# Interface edits to a minibinder for an Oceanospirillales STAS domain-containing protein

Target, the STAS domain-containing protein: MRAQAWLSGRQEISLSGEIDFDSAPALDGLVKSLLAQAPGITWTLNMDGVLRVNSVGLALLVEWKRFLEGQQGSIQVLEIPAELVDLARVCGLDEILRVL

Starting binder, 70 residues: PEVLEKYEVKLKDTTVYLEVIRADDDGRFGVEVAFSRPEGPFLRLRIKAKSEENAREILSFILDQVLAQQ

A model of the two together, with the target as the first chain:
């Protein structure tokens, strides 16, 4: 299933589909283009539509957080998939989970 | 950064590069994941690690997942 991203609220981006190593570059481009269209200080990322996600998903979340902080913005992730929580613990990135 | 270990995995339209690195700015170990497509690389992601051993552990986990996608 193709990974997709769209504006689902004034400062909310929704993701759907499968997030993996094939979909990551295109998904990153989509998310960053949406962030540019509706500049905001605090964004919500809704992952309810994500069917499957692997380790690249965590790397993308870290990148988007870094990207927004470089623009004096922030991102809040709703309902982080359990796969990403488990991976963050294995990778020793527990502190990042507190802010996501 | 200093590259300590490197892997290249070819998927259908994307080549994924995985590296254990030591960053120049803070000397911390990490893993870089880079994506190269026919139009050249446009995405590079970095995960900071607690140690070199942790970075190698992270890379091994990611490598297993990218190989499963071949």
């Amino acid at each position: 299933m193709r990974a997709q991203a769209w504006l689902s609220g004034r400062q909310e981006i929704s993701l759907s589909g499968e997030i993996d190593f094939d979909s990551a570059p295109a998904l990153d481009g989509l998310v960053k283009s949406l962030l540019a269209q509706a500049p905001g200080i605090t964004w919500t990322l809704n992952m309810d539509g994500v069917l499957r996600v692997n380790s690249v998903g965590l790397a993308l979340l870290v990148e988007w957080k870094r990207f927004l902080e470089g623009q004096q913005g922030s991102i809040q992730v709703l309902e982080i998939p359990a796969e990403l929580v488990d991976l963050a613990r294995v990778c020793g990135l527990d502190e990042i989970l507190r802010v996501l | 950064p200093e590259v300590l270990e490197k892997y290249e995995v070819k998927l259908k339209d994307t080549t994924v590069y995985l590296e254990v690195i030591r960053a120049d700015d803070d000397g911390r170990f990490g893993v870089e994941v880079a994506f190269s497509r026919p139009e050249g690389p446009f995405l590079r992601l970095r995960i900071k690690a607690k140690s070199e051993e942790n970075a190698r552990e992270i890379l091994s986990f990611i490598l297993d997942q990218v190989l499963a996608q071949q």

The target site includes Phe21 on a loop between Asp20 and Asp22, a helical stretch around Pro25, a helical surface from Ser55 to Glu63, and a patch from Leu87 to Asp94. The binder covers it with a sheet, a helix and adjoining loops. All structures and binding outcomes here are computer predictions, not measurements. Each variant is built on, and compared with, the baseline: the best design up to that point.

## The binder helix and sheet face

Introduced into the starting binder, p.Phe61Val/p.Gln65Asp gives an improved predicted affinity. On the binder helix, Phe61 rests against target Ser55 and Leu87, whereas the smaller valine meets Val90. Binder Asp65 keeps the glutamine's contacts with target Asn54 and Ser55, including hydrogen bonds to Ser55. The binder shifts, perhaps settling better with shorter side chains, though neither edit can be credited alone. Both enter the baseline.

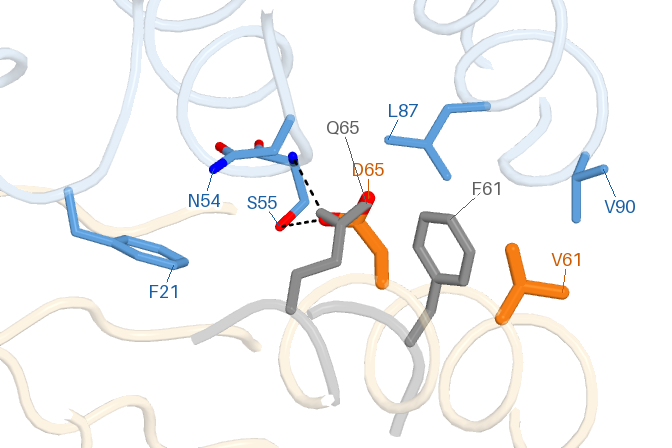
Binder p.Phe61Val/p.Gln65Asp beside target Phe21, Asn54, Ser55, Leu87 and Val90, with old side chains gray, new ones orange and target residues blue. Only one of the repeated predictions is pictured each time, with dashes for its possible hydrogen bonds; only those that persist from model to model count as bonds in the text.

What p.Phe35Asp/p.Leu43Phe does is sharply reduce predicted binding. On binder strand 3, Phe35 lies against target Phe21, Val56 and Ala59; aspartate only grazes Pro25. On strand 4, position 43 keeps target Leu60 but trades Ala59 and Glu63 for Ala24, Pro25 and Asp28 as the binder moves. Putting a charge against this nonpolar surface is a likely cost, and the baseline stands.

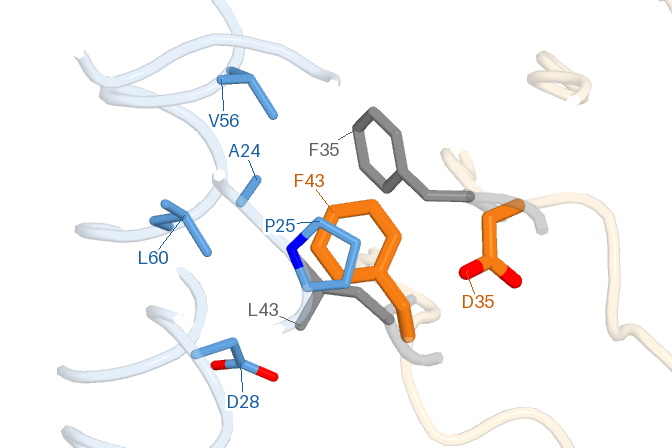
Binder p.Phe35Asp/p.Leu43Phe near target Ala24, Pro25, Asp28, Val56 and Leu60, with the old binder overlaid on the new pose.

Relative to the baseline, p.Phe35Ser/p.Asp65His is predicted to strongly disfavor complex formation. The variant has no reliable placement, so its contacts cannot be read. Serine presumably cannot replace the ring against target Phe21, Val56 and Ala59, and histidine may disturb the hydrogen bonds to target Ser55. Neither edit is kept.

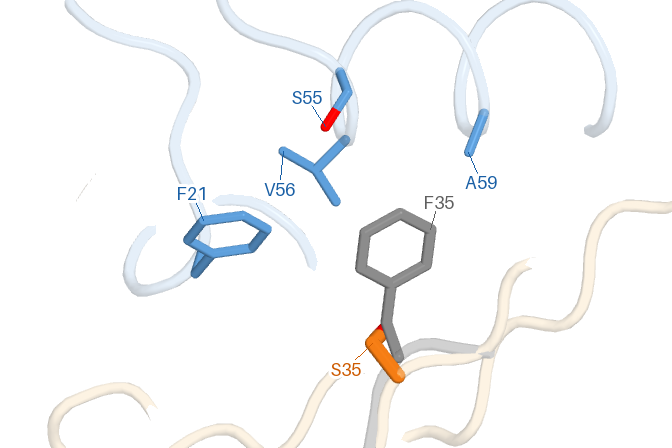
Binder p.Phe35Ser, overlaid on the earlier pose, with target Phe21, Ser55, Val56 and Ala59.

Introduced alone, p.Leu45Val gives a greatly improved computed affinity and joins the baseline. This strand 4 position keeps target Ala59 and Val62 and adds Glu63. Elsewhere, binder Phe42 reaches target Val56, and binder Glu57 and Ile58 reach Val90, while binder Val66 leaves Phe21. Valine is compact and suits a strand, so it may let this particular baseline seat more closely.

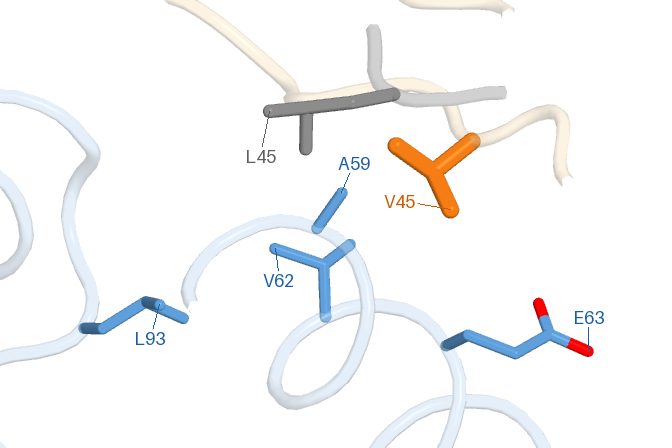
Binder p.Leu45Val with target Ala59, Val62, Glu63 and Leu93.

## The rim and the central strands

The effect of p.Asn54Gln is to reduce modelled binding, so the baseline is unchanged. At this position on the binder helix, either amide only brushes target Val90. The contacts do not explain the loss.

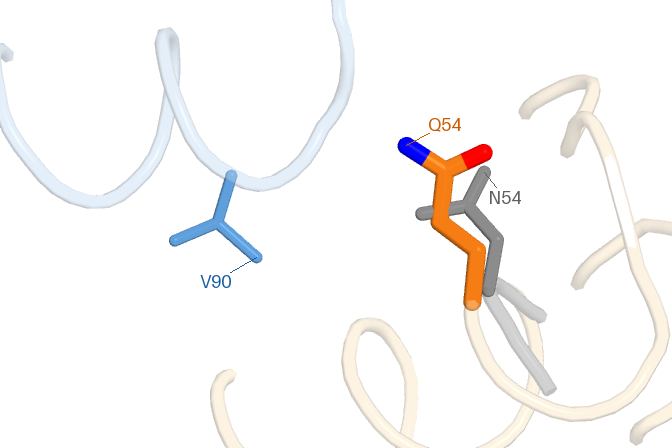
Binder p.Asn54Gln near target Val90.

Against the baseline, p.Tyr7His seems to leave predicted complex formation unaffected. Neither ring at this strand 1 position makes lasting contact with the target, which fits the neutral result. The edit is not carried forward.

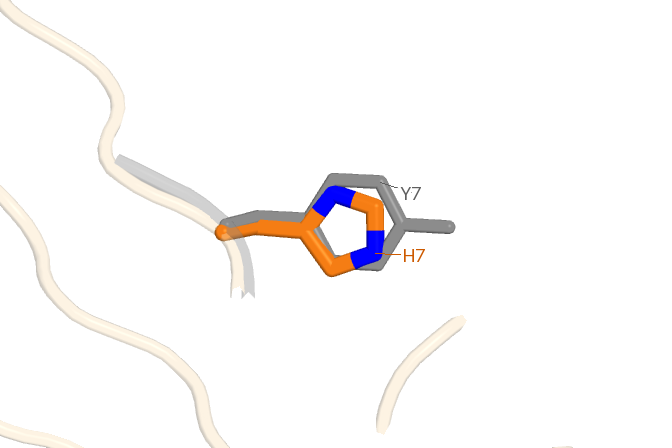
Binder p.Tyr7His, with no target residue close enough to draw.

In the binder, p.Val45Gly/p.Arg46Lys gives a severely compromised predicted affinity. Glycine reduces the packing against target Ala59, Val62 and Glu63 to faint contact with Ala59 and Glu63, while lysine, like arginine, just skims Val62. The pose changes. Removing a side chain and loosening strand 4 seems the likelier cause, although the edits are not separated. Both are dropped.

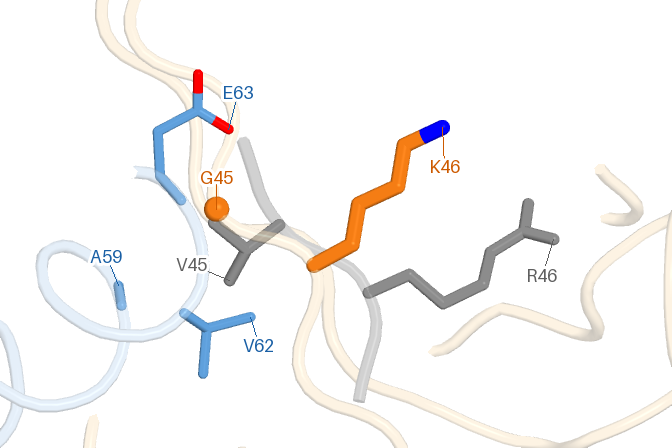
Binder p.Val45Gly/p.Arg46Lys opposite target Ala59, Val62 and Glu63.

What p.Phe35Ile/p.Asn54Gln does is boost predicted binding, and this variant becomes the baseline. Binder Ile35 keeps target Phe21 and exchanges Val56 and Ala59 for Pro25. In the shifted pose, binder Gln54 hydrogen-bonds to the backbone of target Cys91 and Gly92, and binder Thr14 bonds to target Asp22. Since the glutamine alone is unfavorable, the gain probably depends on the isoleucine, either directly or through a repositioning that gives the amide its partners.

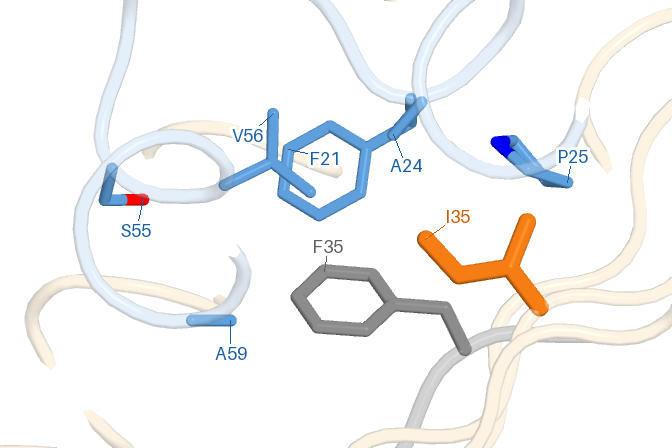
Binder p.Phe35Ile among target Phe21, Ala24, Pro25, Ser55, Val56 and Ala59.

## Around target Phe21 and Pro25

Relative to this baseline, p.Ile62Asp/p.Gln69Asn is expected to heavily disfavor complex formation and is set aside. No dependable pose emerges. In the baseline helix, Ile62 leans on target Phe21, and Gln69 hydrogen-bonds to the backbone of that residue and to target Asp22 and Asn54. A carboxylate is probably a poor neighbor for a ring flanked by acids, and the shorter amide may not reach its partners.

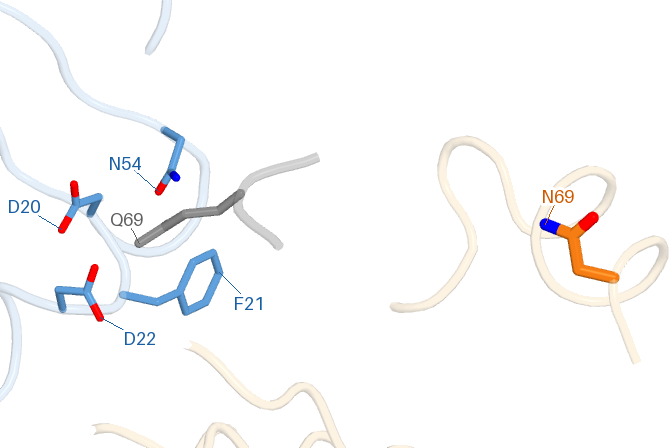
Binder p.Gln69Asn, overlaid on the earlier pose, with target Asp20, Phe21, Asp22 and Asn54.

Introduced together, p.Pro41Ala/p.Leu43Met gives a conserved computed affinity, and the baseline stays. Alanine in the binder loop retains target Pro25 but loses Ala26. Methionine covers the same target residues as leucine, namely Ala24, Pro25, Asp28 and Leu60, suggesting that a flexible nonpolar chain of similar size is enough here.

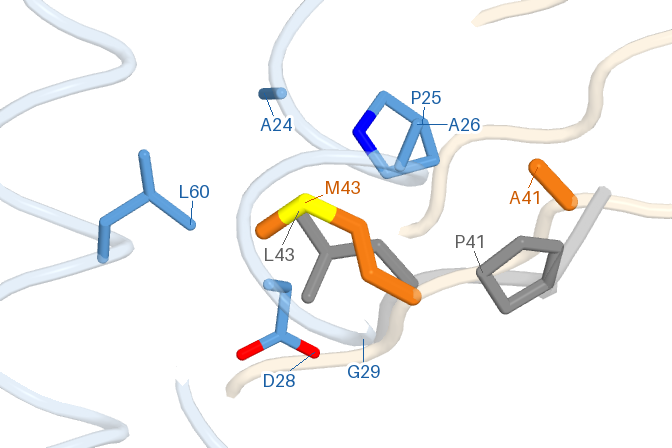
Binder p.Pro41Ala/p.Leu43Met beside target Ala24, Pro25, Ala26, Asp28 and Leu60.

The effect of p.Val16Met/p.Lys50Asn is to cut predicted binding steeply. On binder strand 2, methionine still meets target Phe21, as valine does, while asparagine in the loop gives up the lysine's salt bridge to target Asp94. The longer methionine may crowd the ring, but this pair alone cannot assign the loss. Neither edit is retained.

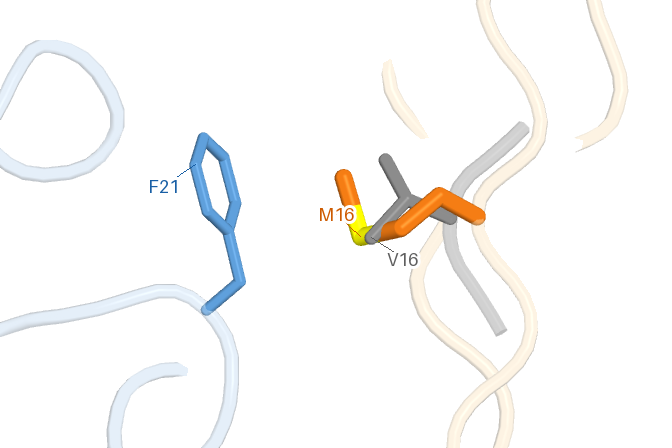
Binder p.Val16Met next to target Phe21.

Compared with the baseline, p.Arg37Phe/p.Ile58Leu strongly disfavors the modelled complex and is dropped. Binder loop residue 37 exchanges a salt bridge with target Asp22 for nonpolar contact with Pro25. On the helix, leucine touches target Cys91 just as isoleucine does. The lost charge pairing is a plausible cause, though the altered branching at binder position 58 may contribute.

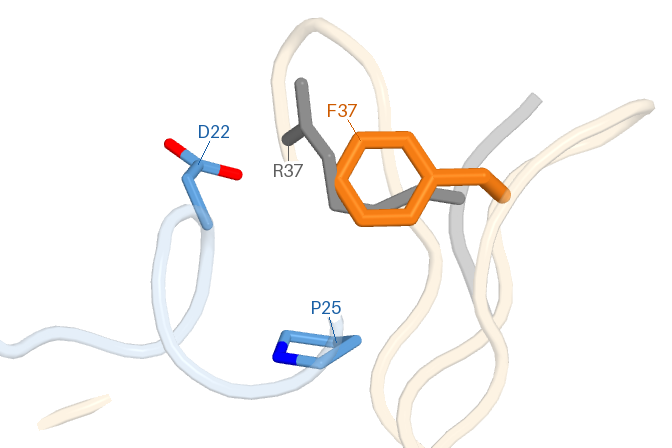
Binder p.Arg37Phe with target Asp22 and Pro25.

## Strand 4 and its nonpolar neighbors

Placed in the binder, p.Ile47Ser/p.Val66Trp gives a badly compromised predicted affinity. In the baseline, Ile47 on strand 4 spans target Ala59, Val62 and Leu93, and Val66 on the helix meets Phe21. The variant cannot be placed with confidence. Serine may leave a nonpolar patch uncovered, tryptophan may be too bulky, or both. The baseline holds.

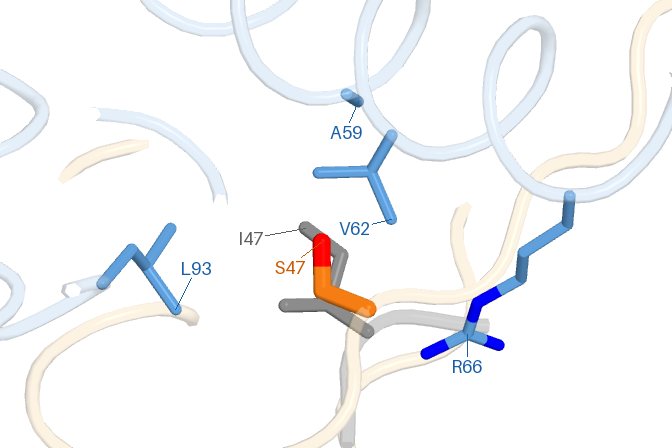
Binder p.Ile47Ser with target Ala59, Val62, Arg66 and Leu93.

What p.Val45Leu/p.Val66Ala does, basically, is leave predicted binding as it is, so neither edit is adopted. Leucine keeps target Ala59 and Glu63 but loses Val62, alanine still reaches target Phe21, and binder Ile47 loses Leu93. The earlier large advantage of valine at binder position 45 may therefore depend on the pose, or the alanine may offset its loss.

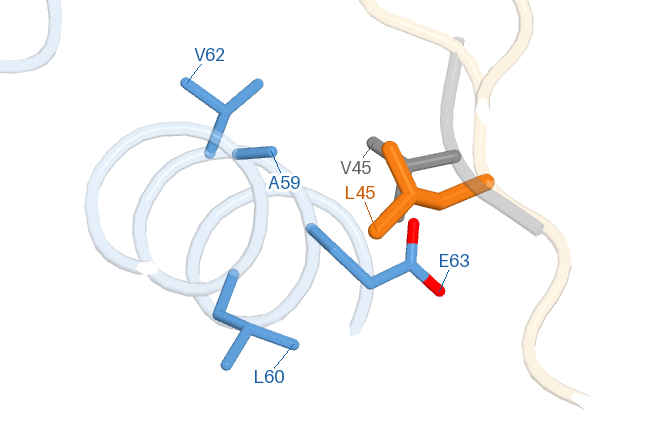
Binder p.Val45Leu opposite target Ala59, Leu60, Val62 and Glu63.

Relative to the baseline, p.Ile35Met/p.Ile47Ala is predicted to disfavor complex formation by a wide margin. Methionine keeps target Phe21 and Pro25, but alanine holds only Leu93, losing Ala59 and Val62. The binder moves, and its Thr14 and Arg37 lose their hydrogen bond and salt bridge to target Asp22. This again suggests that binder position 47 needs bulk, although it is never edited alone. The pair is discarded.

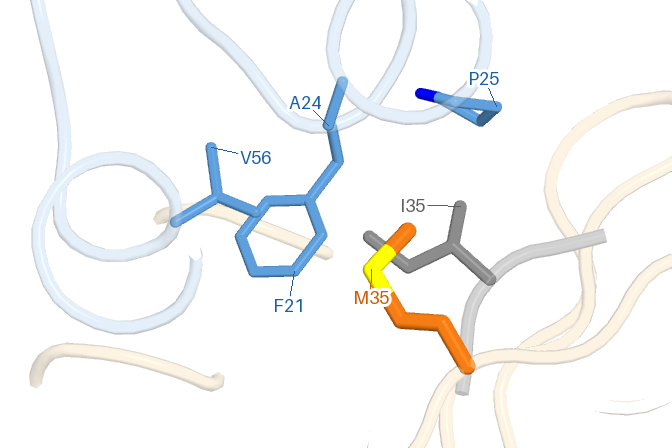
Binder p.Ile35Met near target Phe21, Ala24, Pro25 and Val56.

## The target's Phe21 and Gly92 loops and their surroundings

Introduced into the binder, p.Val16Thr/p.Gln54Asn gives a roughly conserved predicted affinity and is not carried forward. Threonine, similar in shape to valine, stays against target Phe21. Asparagine keeps the backbone hydrogen bond to target Cys91 but not to Gly92. Binder Arg37 loses its salt bridge while binder Gln69 gains a hydrogen bond to target Asp20, so the changes may balance.

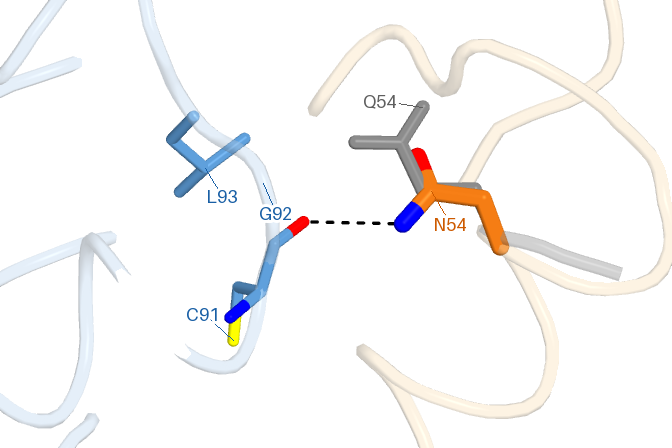
Binder p.Gln54Asn beside target Cys91, Gly92 and Leu93.

The net effect of p.Lys50Ala/p.Ile62Val is to leave computed binding about the same, and the baseline stays. Valine on the binder helix preserves the contact with target Phe21, while alanine gives up the salt bridge to target Asp94. That bridge appears dispensable, which points toward methionine as the main liability in p.Val16Met/p.Lys50Asn.

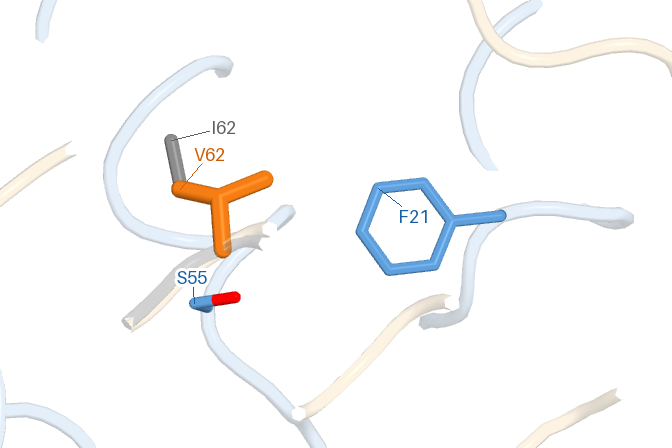
Binder p.Ile62Val with target Phe21 and Ser55.

Against the baseline, p.Leu11Phe/p.Pro41Glu seems to leave modelled complex formation unaffected. On binder strand 1, either side chain merely grazes target Phe21 and Asp22. Glutamate loosens the loop's contact with target Pro25 and Ala26, while binder Arg37 adds a hydrogen bond to the backbone of target Asp22. Both positions look tolerant, and neither edit is kept.

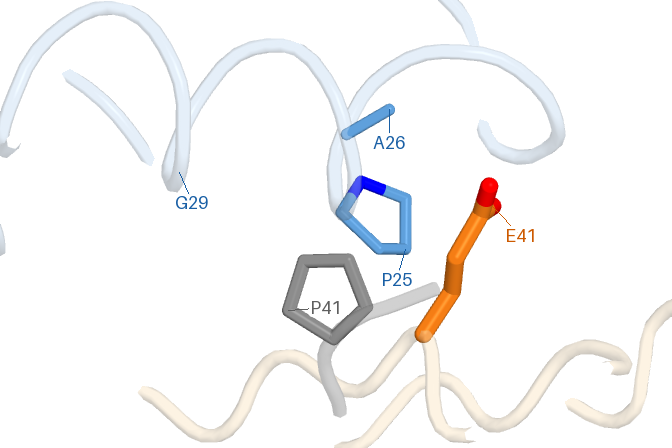
Binder p.Pro41Glu near target Pro25, Ala26 and Gly29.

In the binder, p.Arg46Tyr/p.Lys50Glu gives an essentially conserved predicted affinity and is not adopted. Tyrosine, like arginine, only brushes target Val62. Glutamate loses the salt bridge to target Asp94 and finds no stable partner. Even charge reversal is tolerated in this pair, perhaps because the loop side chain can turn toward solvent.

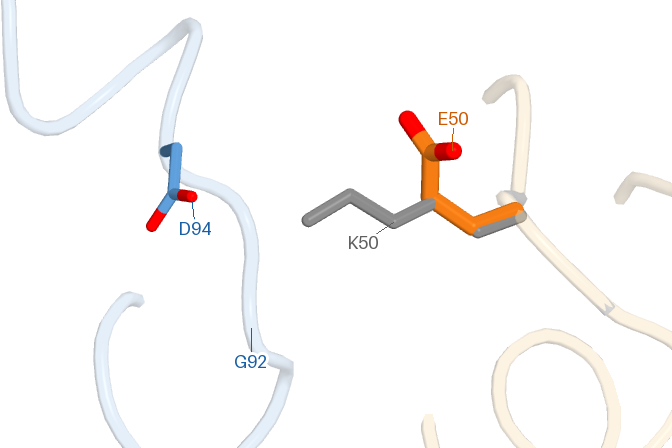
Binder p.Lys50Glu with target Gly92 and Asp94.

## The whole interface

The best design overall carries p.Phe35Ile/p.Leu45Val/p.Asn54Gln/p.Phe61Val/p.Gln65Asp. Its predicted binding is far better than that of the starting binder, and its interface is modelled with confidence.

Final binder: PEVLEKYEVKLKDTTVYLEVIRADDDGRFGVEVAISRPEGPFLRVRIKAKSEEQAREILSVILDDVLAQQ

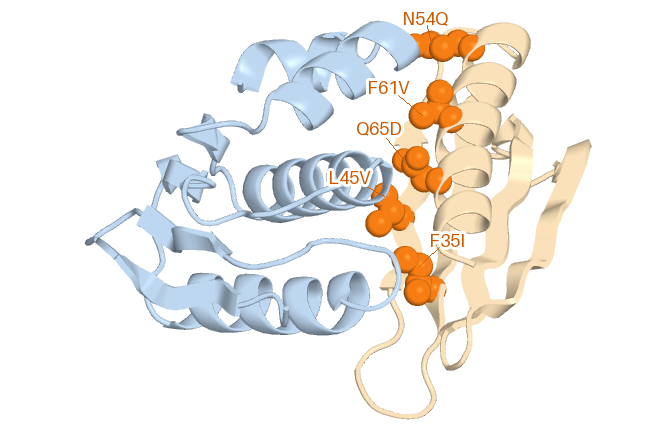
The whole final complex, with the target pale blue, the binder pale orange and side chains that differ from the start as orange spheres.

The predictions favor a sheet face of medium-sized nonpolar side chains: binder Ile35 against target Phe21 and Pro25, Leu43 or methionine against Pro25 and Leu60, and Val45 and Ile47 over Ala59 and Val62. They also favor compact residues around target Phe21, at binder positions 16, 62 and 66, with binder Ile58 and Val61 covering target Cys91.

Polar contacts border this core in the favored design. Binder Thr14, Arg37 and Gln69 engage target Asp22, binder Asp65 bonds to target Ser55, and an amide at binder position 54 meets the backbone at target Cys91 when the pose allows. Binder positions 7, 11, 41, 46 and 50 appear permissive.

Most edits come in pairs, so the cautions are inferences. On the binder, the predictions favor avoiding small polar or acidic residues at 35, glycine at 45, small side chains at 47, a charge at 62, extra bulk at 16 or 66, and an aromatic ring in place of Arg37.